# Designing a minibinder against carbon storage regulator

The target is carbon storage regulator from Xanthomonadaceae.

Target sequence: MPATFVRIKVRAISCHMWWQGVDPKRLPMLILTRKERESIVIADTIFVTVKKVRRCRVSLVISGSGTAVSGTYDLRIGAHLQVCEHVTVTVHEASEGRVKLDIVAPRAVPVHREEVAARIRAEMQVRGQAARLGLPLVAAL

Starting binder: SLKREIKRLYDELQNYLSAADLFMIIKEGRRLLKRAKSKKDREELEIIIMNAEYLYALLMRAAAQ

A model of the two together, with the target as the first chain:
Amino acid sequence: MPATFVRIKVRAISCHMWWQGVDPKRLPMLILTRKERESIVIADTIFVTVKKVRRCRVSLVISGSGTAVSGTYDLRIGAHLQVCEHVTVTVHEASEGRVKLDIVAPRAVPVHREEVAARIRAEMQVRGQAARLGLPLVAAL
Amino acid sequence: SLKREIKRLYDELQNYLSAADLFMIIKEGRRLLKRAKSKKDREELEIIIMNAEYLYALLMRAAAQ
């Protein structure tokens, strides 16, 4: 049994990318900065919440109906986590209670800060009600 | 200074709320890119512009449903 299992370079969760058959360099990457207790929303159904930021480690909570990897993850700078098919979150930088997250996802997958996602949802509700009442539709954004 | 303007634009990108905000970030980023001479400044601006364009497209798609 080769002792180099650790060297097959299981940076814990990162090995999942090699099994996708997708070249991550060909997918767009967003850089989003979040503070502790702030979230991003992916595919309208997956929440990535920053729980705690430390000098070289970040605790992320993954939740929502669109992911099979719900839970709390303690990640070092440079570590990444595949939260669903074709969607990877990487801890790029962390300092002073802030973390830069790199989000690689297909262009069709919505990726927003939670406050922006909430604004979109609220606009959709207003437009839906306006349509039912026969009122003019307002451009959401 | 150009570096301060780039930093301000990056902060705007991290705090945008609307497609109009992103459109202004794209416009200002392209304007600064014409002034930028150093490789570092140009690369930072290109990243800002690319991210703003991506997010703009996401918001416009949401608006169109």
């Amino acid at each position: 049994m080769p002792a180099t299992f650790v060297r097959i370079k299981v940076r814990a969760i990162s090995c999942h990318m090699w099994w996708q058959g997708v070249d991550p360099k060909r997918l767009p990457m967003l850089i989003l900065t979040r503070k502790e207790r702030e979230s991003i929303v992916i595919a309208d159904t997956i929440f990535v919440t920053v729980k705690k930021v430390r000098r070289c480690r970040v605790s992320l909570v993954i939740s929502g109906s669109g992911t099979a990897v719900s839970g709390t993850y303690d990640l070092r700078i440079g570590a990444h986590l595949q939260v669903c098919e074709h969607v990877t979150v990487t801890v790029h930088e962390a300092s002073e209670g802030r973390v830069k997250l790199d989000i690689v996802a297909p262009r069709a997958v919505p990726v927003h800060r939670e406050e922006v996602a909430a604004r979109i949802r609220a606009e959709m509700q207003v437009r839906g009600q306006a349509a039912r009442l026969g009122l003019p539709l307002v451009a959401a954004l | 200074s150009l570096k301060r303007e780039i930093k301000r634009l990056y902060d705007e990108l991290q705090n945008y709320l609307s497609a109009a905000d992103l459109f202004m970030i794209i416009k200002e980023g392209r304007r600064l890119l014409k002034r930028a001479k150093s490789k570092k400044d140009r690369e930072e601006l290109e990243i800002i512009i690319m991210n703003a364009e991506y997010l703009y497209a996401l918001l416009m798609r949401a608006a169109a449903q």

Every structure and binding outcome here is a computer prediction, with no measurement behind it.

## Leu59 to Phe

What happens if we enlarge a hydrophobic side chain in the binder's third helix, changing Leu59 to Phe? Predicted affinity is far lower, so the starting design remains our parent sequence, the best so far.

Leucine rests against target Ile120. Phenylalanine also reaches target His112, Val116 and Leu141, but binder Ala62 loses its own contact with Ile120. The larger ring may disturb the neighboring fit even as it touches more surface.

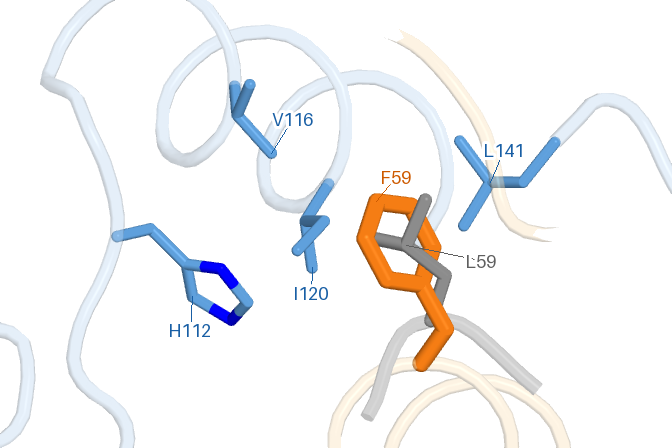
Leu59 to Phe, with the old side chain in gray, the new one in orange, and target His112, Val116, Ile120 and Leu141 in blue. The close-ups each come from a single predicted structure, whose polar contacts are dashed; the discussion ignores those that don't recur across predictions.

## Leu17 to Asp, Ala19 to Val, Ala62 to Met, Gln65 to Glu

How does the binder fare with Leu17 to Asp, Ala19 to Val, Ala62 to Met and Gln65 to Glu together? It comes out far behind in the prediction.

In the parent sequence, the backbone of loop residue Leu17 hydrogen-bonds to target Arg119, and Ala62 lies against target Ile120. Binder Ala19 and Gln65 only graze the target. The variant cannot be placed reliably, and no single substitution can be blamed.

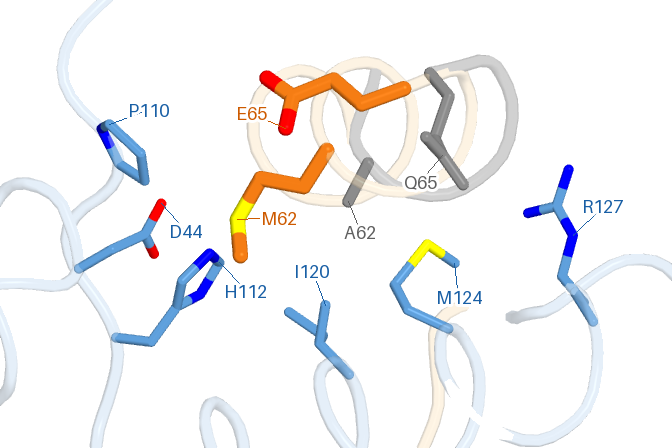
Ala62 to Met and Gln65 to Glu, overlaid on the parent's pose near target Pro110, His112, Ile120, Met124 and Arg127.

## Ala19 to Pro

What does Ala19 to Pro do in the binder's second helix? The calculation strongly disfavors it.

Alanine only brushes target Leu141, yet the variant has no dependable bound arrangement. So slight a contact hardly explains the result. Proline restricts the backbone and lacks an amide hydrogen, so it may reshape the nearby binding loop.

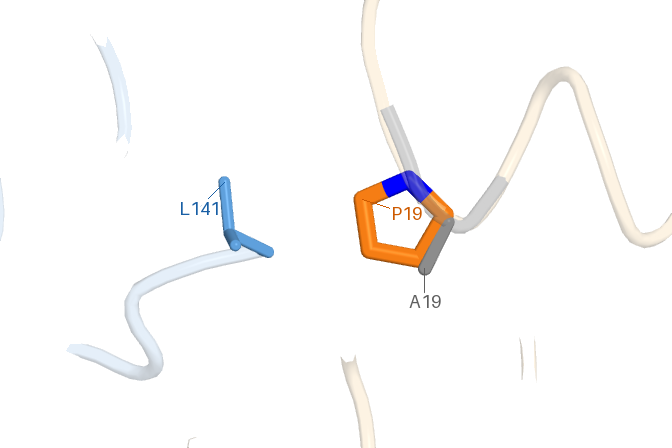
Ala19 to Pro, overlaid on the parent's pose beside target Leu141.

## Asn51 to Trp

Suppose we change Asn51 to Trp in the binder's third helix: what follows? The result is a large predicted loss.

Asparagine sits against target Leu30 and hydrogen-bonds to the backbone of target Ile31, both in a strand. With tryptophan, no convincing complex emerges. A bulky indole probably cannot reproduce the small amide's fit to that backbone.

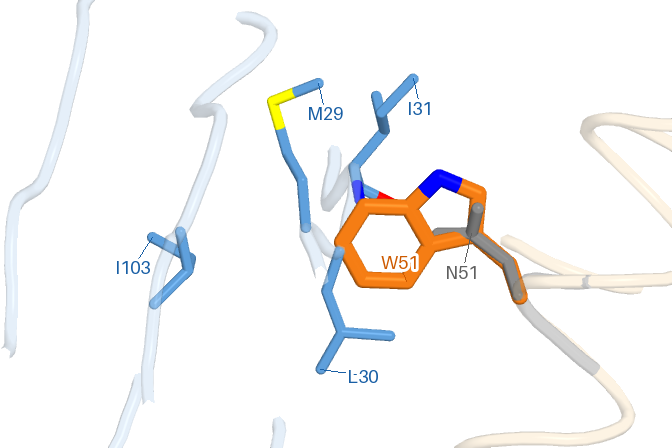
Asn51 to Trp, overlaid on the parent's pose among target Met29, Leu30, Ile31 and Ile103.

## Gln14 to Ile, Leu17 to Lys, Met50 to Ala, Leu55 to Phe

Where do Gln14 to Ile, Leu17 to Lys, Met50 to Ala and Leu55 to Phe take the binder? Its predicted affinity is much lower, and the parent sequence stands.

Binder Gln14, in the first helix, hydrogen-bonds to target Thr33 and to the target backbone at Ile31 and Thr33. The backbones of binder Gln14 and Leu17 bond to target Arg113 and Arg119, respectively. Binder Met50 skims target Met29, while Leu55 meets target Leu30.

The variant's placement is uncertain. Isoleucine cannot make glutamine's side-chain hydrogen bonds, which makes it a suspect, although this round does not isolate it.

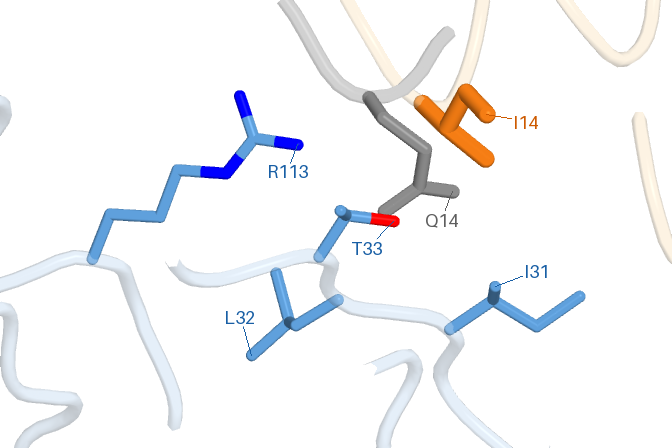
Gln14 to Ile, with target Ile31, Leu32, Thr33 and Arg113.

## Tyr10 to Phe

What is the effect of removing a hydroxyl from the binder's first helix with Tyr10 to Phe? It gives a predicted gain, and the variant becomes the parent sequence.

The ring keeps its contact with target Lys100 and adds target Ile31, whose hydrophobic side chain may prefer the less polar partner. Elsewhere, binder Asn51 gains a hydrogen bond to the backbone of target Met29, and the backbone of binder Ala62 gains one to target Arg127.

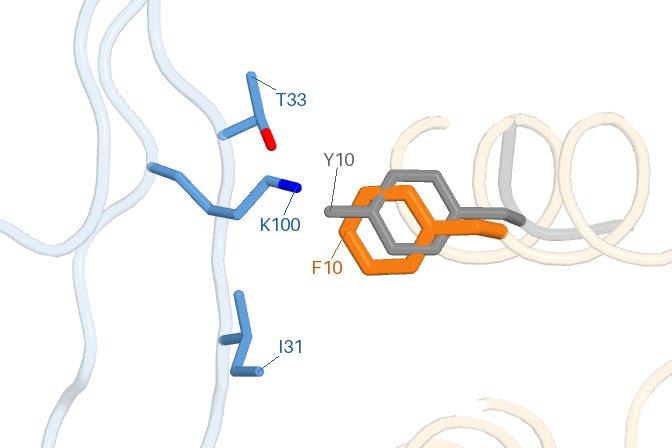
Tyr10 to Phe, with target Ile31, Thr33 and Lys100.

## Asn51 to Val

How does a small, branched side chain compare if we change binder Asn51 to Val? It falls far behind in the prediction.

The parent's asparagine now hydrogen-bonds to the target backbone at Met29 and Ile31 while touching Leu30. Valine has no polar side-chain group, and the variant finds no reliable position. Bulk alone therefore seems an incomplete explanation for the tryptophan result.

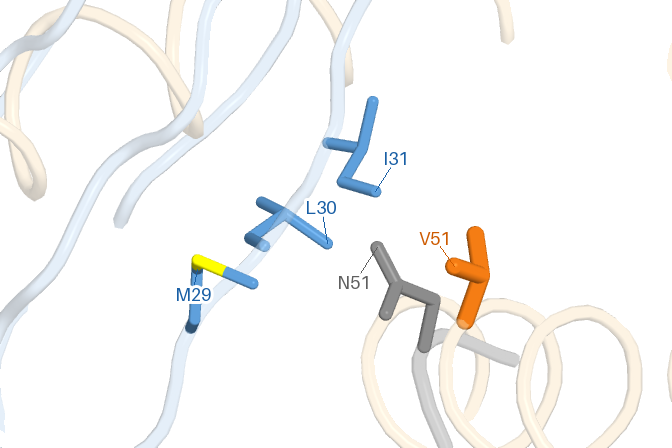
Asn51 to Val, overlaid on the parent's pose beside target Met29, Leu30 and Ile31.

## Ala64 to Gln

What about Ala64 to Gln, at the end of the binder's third helix? This substitution is heavily disfavored by the calculation.

Alanine makes only glancing contact with target Arg127, yet with glutamine the binding geometry becomes uncertain. The contacts do not explain why.

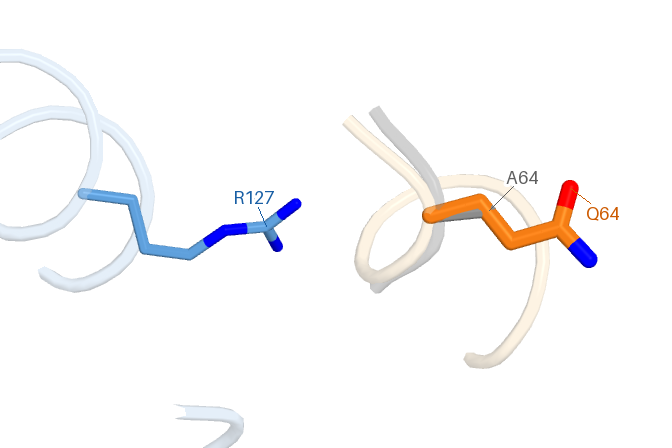
Ala64 to Gln, overlaid on the parent's pose near target Arg127.

## Asn51 to Leu

Leucine is close to asparagine in size, so what comes of changing binder Asn51 to Leu? Predicted affinity is far lower.

No trustworthy complex appears, and leucine's side chain cannot supply the hydrogen bonds to the backbone of target Met29 and Ile31. Tryptophan, valine and leucine differ in size but all lack the amide, suggesting that its bonding pattern is what matters.

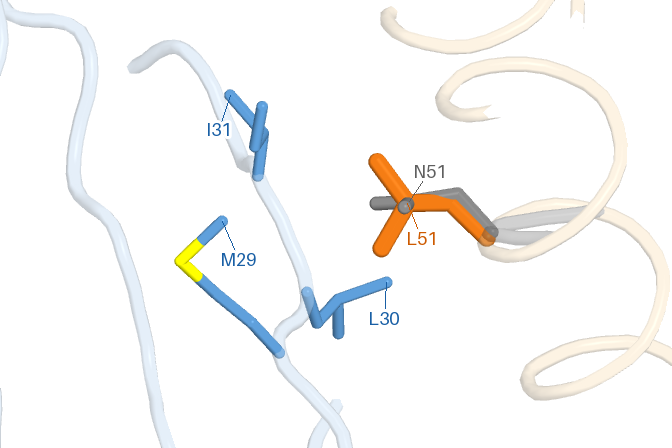
Asn51 to Leu, overlaid on the parent's pose beside target Met29, Leu30 and Ile31.

## Leu17 to Lys

What does Leu17 to Lys do on its own in the binder's loop? It comes out ahead in the prediction and is carried forward.

The backbone hydrogen bond to target Arg119 persists, while lysine brings a positive charge near target Arg113, which would ordinarily be repulsive. These local contacts do not explain the gain, though a new hydrogen bond from binder Tyr54 to the backbone of target Pro106 may contribute. The earlier group containing this substitution is evidently a poor guide to its individual effect.

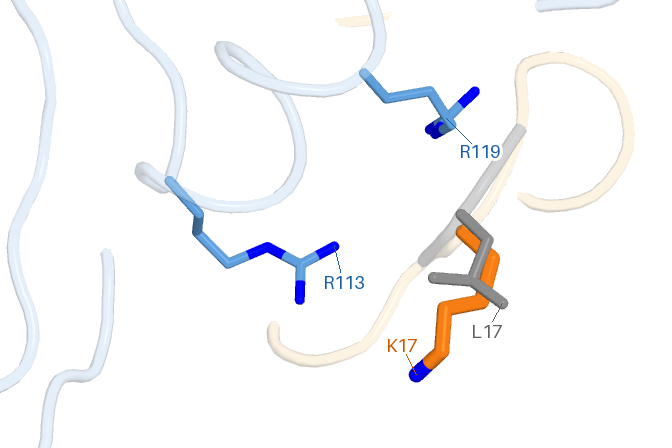
Leu17 to Lys, with target Arg113 and Arg119.

## Leu58 to Ser

What if we make a third-helix binder residue small and polar, with Leu58 to Ser? The calculation favors it, and serine joins the parent sequence.

Leucine lies against target Pro110, Val111 and His112; serine replaces that packing with a hydrogen bond to His112. Binder Tyr16 also gains a bond to that histidine, and binder Met50 settles against target Pro28 and Met29. Meanwhile, binder Leu55 and Ala62 lose their packing with target Leu30 and Ile120, respectively. Polar partners for the histidine, together with the shifted fit, plausibly outweigh those losses.

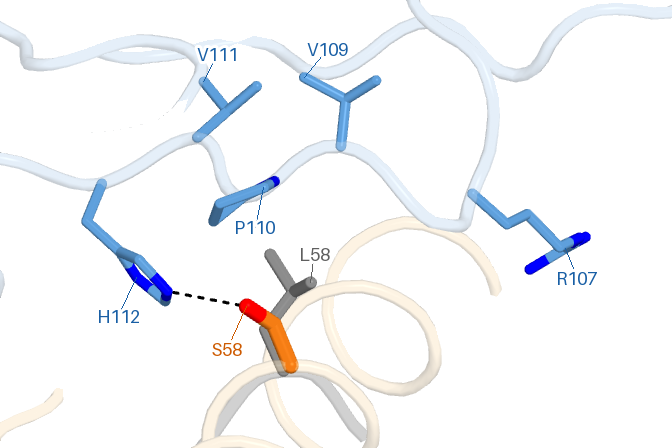
Leu58 to Ser, with target Arg107, Val109, Pro110, Val111 and His112.

## Glu28 to Asn

How does removing a charge from the binder's second helix, with Glu28 to Asn, play out? Predicted affinity is essentially unchanged, and the parent sequence keeps glutamate.

Neither side chain makes lasting contact with the target, which probably accounts for the indifference.

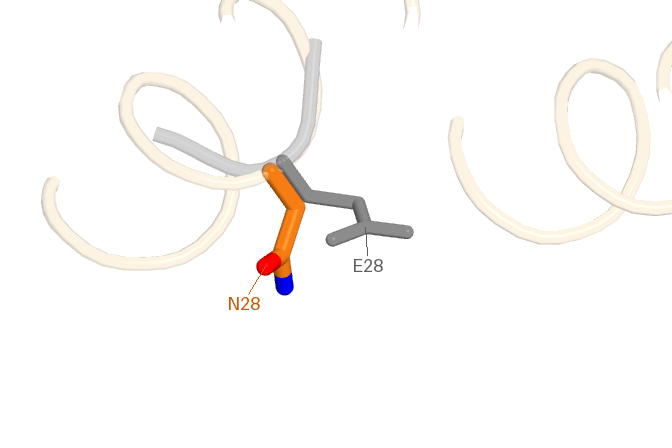
Glu28 to Asn, with no target residue close enough to be drawn.

## Arg61 to Phe

What would you expect from Arg61 to Phe in the binder's third helix? It brings a predicted loss, so arginine stays.

Arginine hydrogen-bonds to the backbone of target Arg107 and Ala108 and rests against Ala108. Phenylalanine holds no steady contact. This target loop appears to suit a long hydrogen-bond donor that can reach its carbonyls.

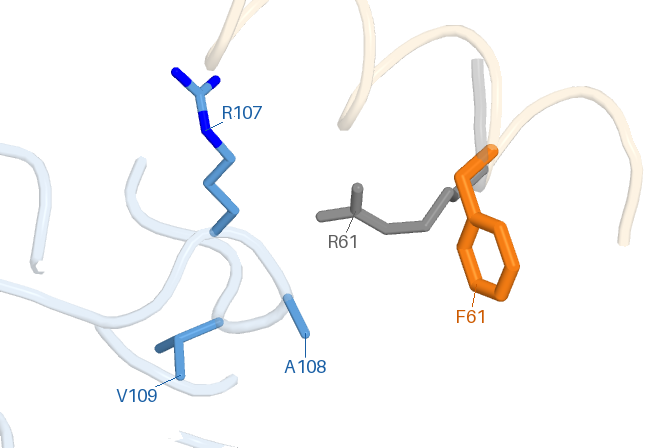
Arg61 to Phe, with target Arg107, Ala108 and Val109.

## Ala19 to Ile, Tyr54 to Phe, Leu59 to Tyr, Ala62 to Ile

How do the binder substitutions Ala19 to Ile, Tyr54 to Phe, Leu59 to Tyr and Ala62 to Ile add up? The combination lands far behind in the prediction and is dropped.

Binder position 19 has no steady target contact before or after. Phe54 retains most of tyrosine's packing but loses the hydrogen bonds to the backbone of target Pro106 and Val109. Tyr59 touches target His112 and Ile120, as leucine now does. Ile62 trades a backbone bond to target Arg127 for packing against target Pro110 and Ile120.

Elsewhere, binder Leu55 regains target Leu30, Ser58 bonds to the backbone of target Val111, and Met50 leaves target Pro28. The lost hydrogen bonds or another aromatic ring at position 59 could be responsible, but their effects cannot be separated.

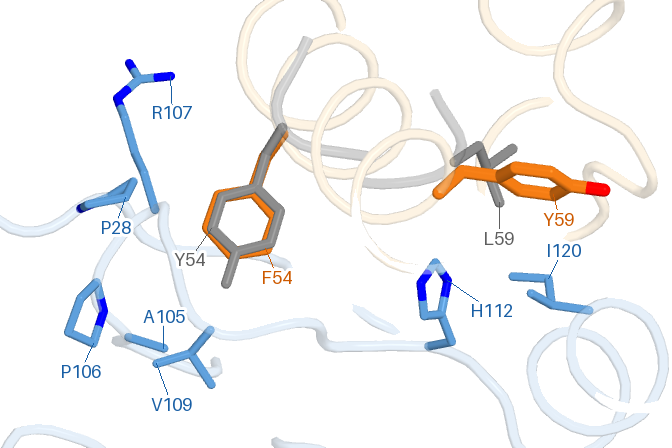
Tyr54 to Phe and Leu59 to Tyr, with target Pro28, Pro106, Arg107, Val109, His112 and Ile120.

## Gln65 to Met

What follows from Gln65 to Met at the binder's tip? The prediction is about level, and glutamine is retained.

Glutamine here only skirts target Arg127, whereas methionine nestles against target Met124. A contact at a potentially mobile chain end may be worth little.

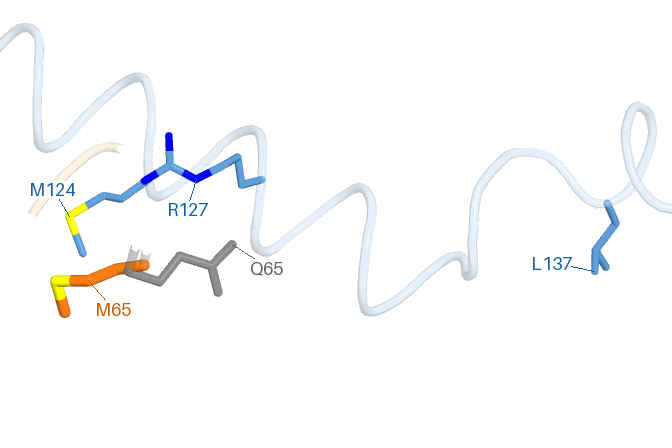
Gln65 to Met, with target Met124, Arg127 and Leu137.

## Lys17 to Trp, Leu22 to Thr, Phe23 to Glu, Leu55 to Phe

What happens when the binder takes Lys17 to Trp, Leu22 to Thr, Phe23 to Glu and Leu55 to Phe together? Predicted affinity is higher, and all four are kept.

Trp17 preserves the backbone bond to target Arg119 and spreads over Glu115, Val116 and Arg119 on the target's helix. Phe55 engages target Leu30 and Leu32, where leucine makes only marginal contact with the target. Binder positions 22 and 23, in the second helix, remain without steady contacts, and binder Tyr16 loses its packing against target Arg113.

The new aromatic packing is a plausible source of the gain, although no substitution is isolated. Phe55 also appears in an earlier, strongly disfavored group, so its individual worth remains unknown.

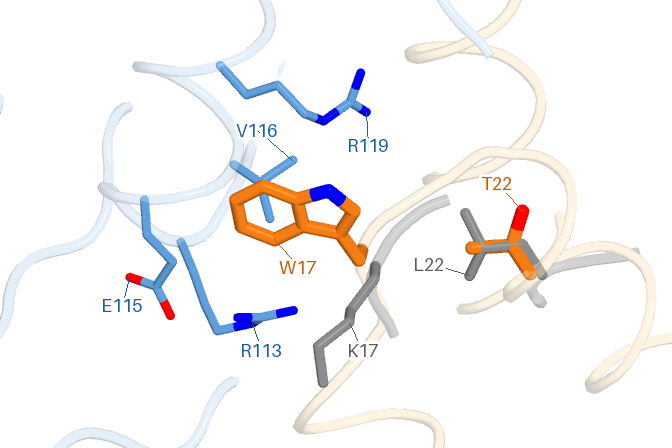
Lys17 to Trp and Leu22 to Thr, with target Arg113, Glu115, Val116 and Arg119.

## The resulting design

The best design overall carries Tyr10 to Phe, Leu17 to Trp (by way of lysine), Leu22 to Thr, Phe23 to Glu, Leu55 to Phe and Leu58 to Ser. It comes out far ahead of the start in the prediction, with a confidently modelled interface.

Final binder: SLKREIKRLFDELQNYWSAADTEMIIKEGRRLLKRAKSKKDREELEIIIMNAEYFYASLMRAAAQ

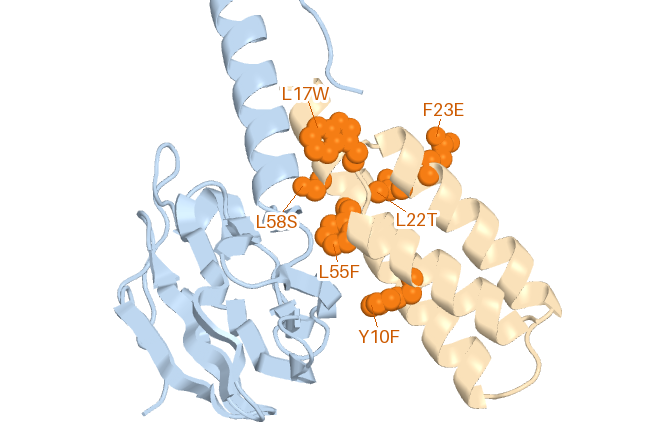
The whole final complex, with the target in pale blue, the binder in pale orange and the side chains that differ from the start as orange spheres.

## What does this target want from a binder?

Along the target strand from Met29 to Thr33, the predictions favor amides at binder Gln14 and Asn51 that hydrogen-bond to backbone, flanked by hydrophobic Phe10, Met50 and Phe55. At the target loop from Pro106 to Val109, they favor keeping the hydrogen-bond donors of binder Tyr54 and Arg61. Around target His112 and the following helix, the preferred binder offers hydroxyls at Tyr16 and Ser58, a broad ring at Trp17 and a moderately sized Leu59.

The calculations argue against hydrophobic replacements for binder Asn51, aromatic rings at positions 59 and 61, proline at 19 and glutamine at 64. Evidence for Gln14, Trp17, Tyr54 and Phe55 is less direct, resting on contacts and grouped substitutions. Overall, the predictions favor preserving the hydrogen bonds to the target's backbone and fitting hydrophobic packing around them.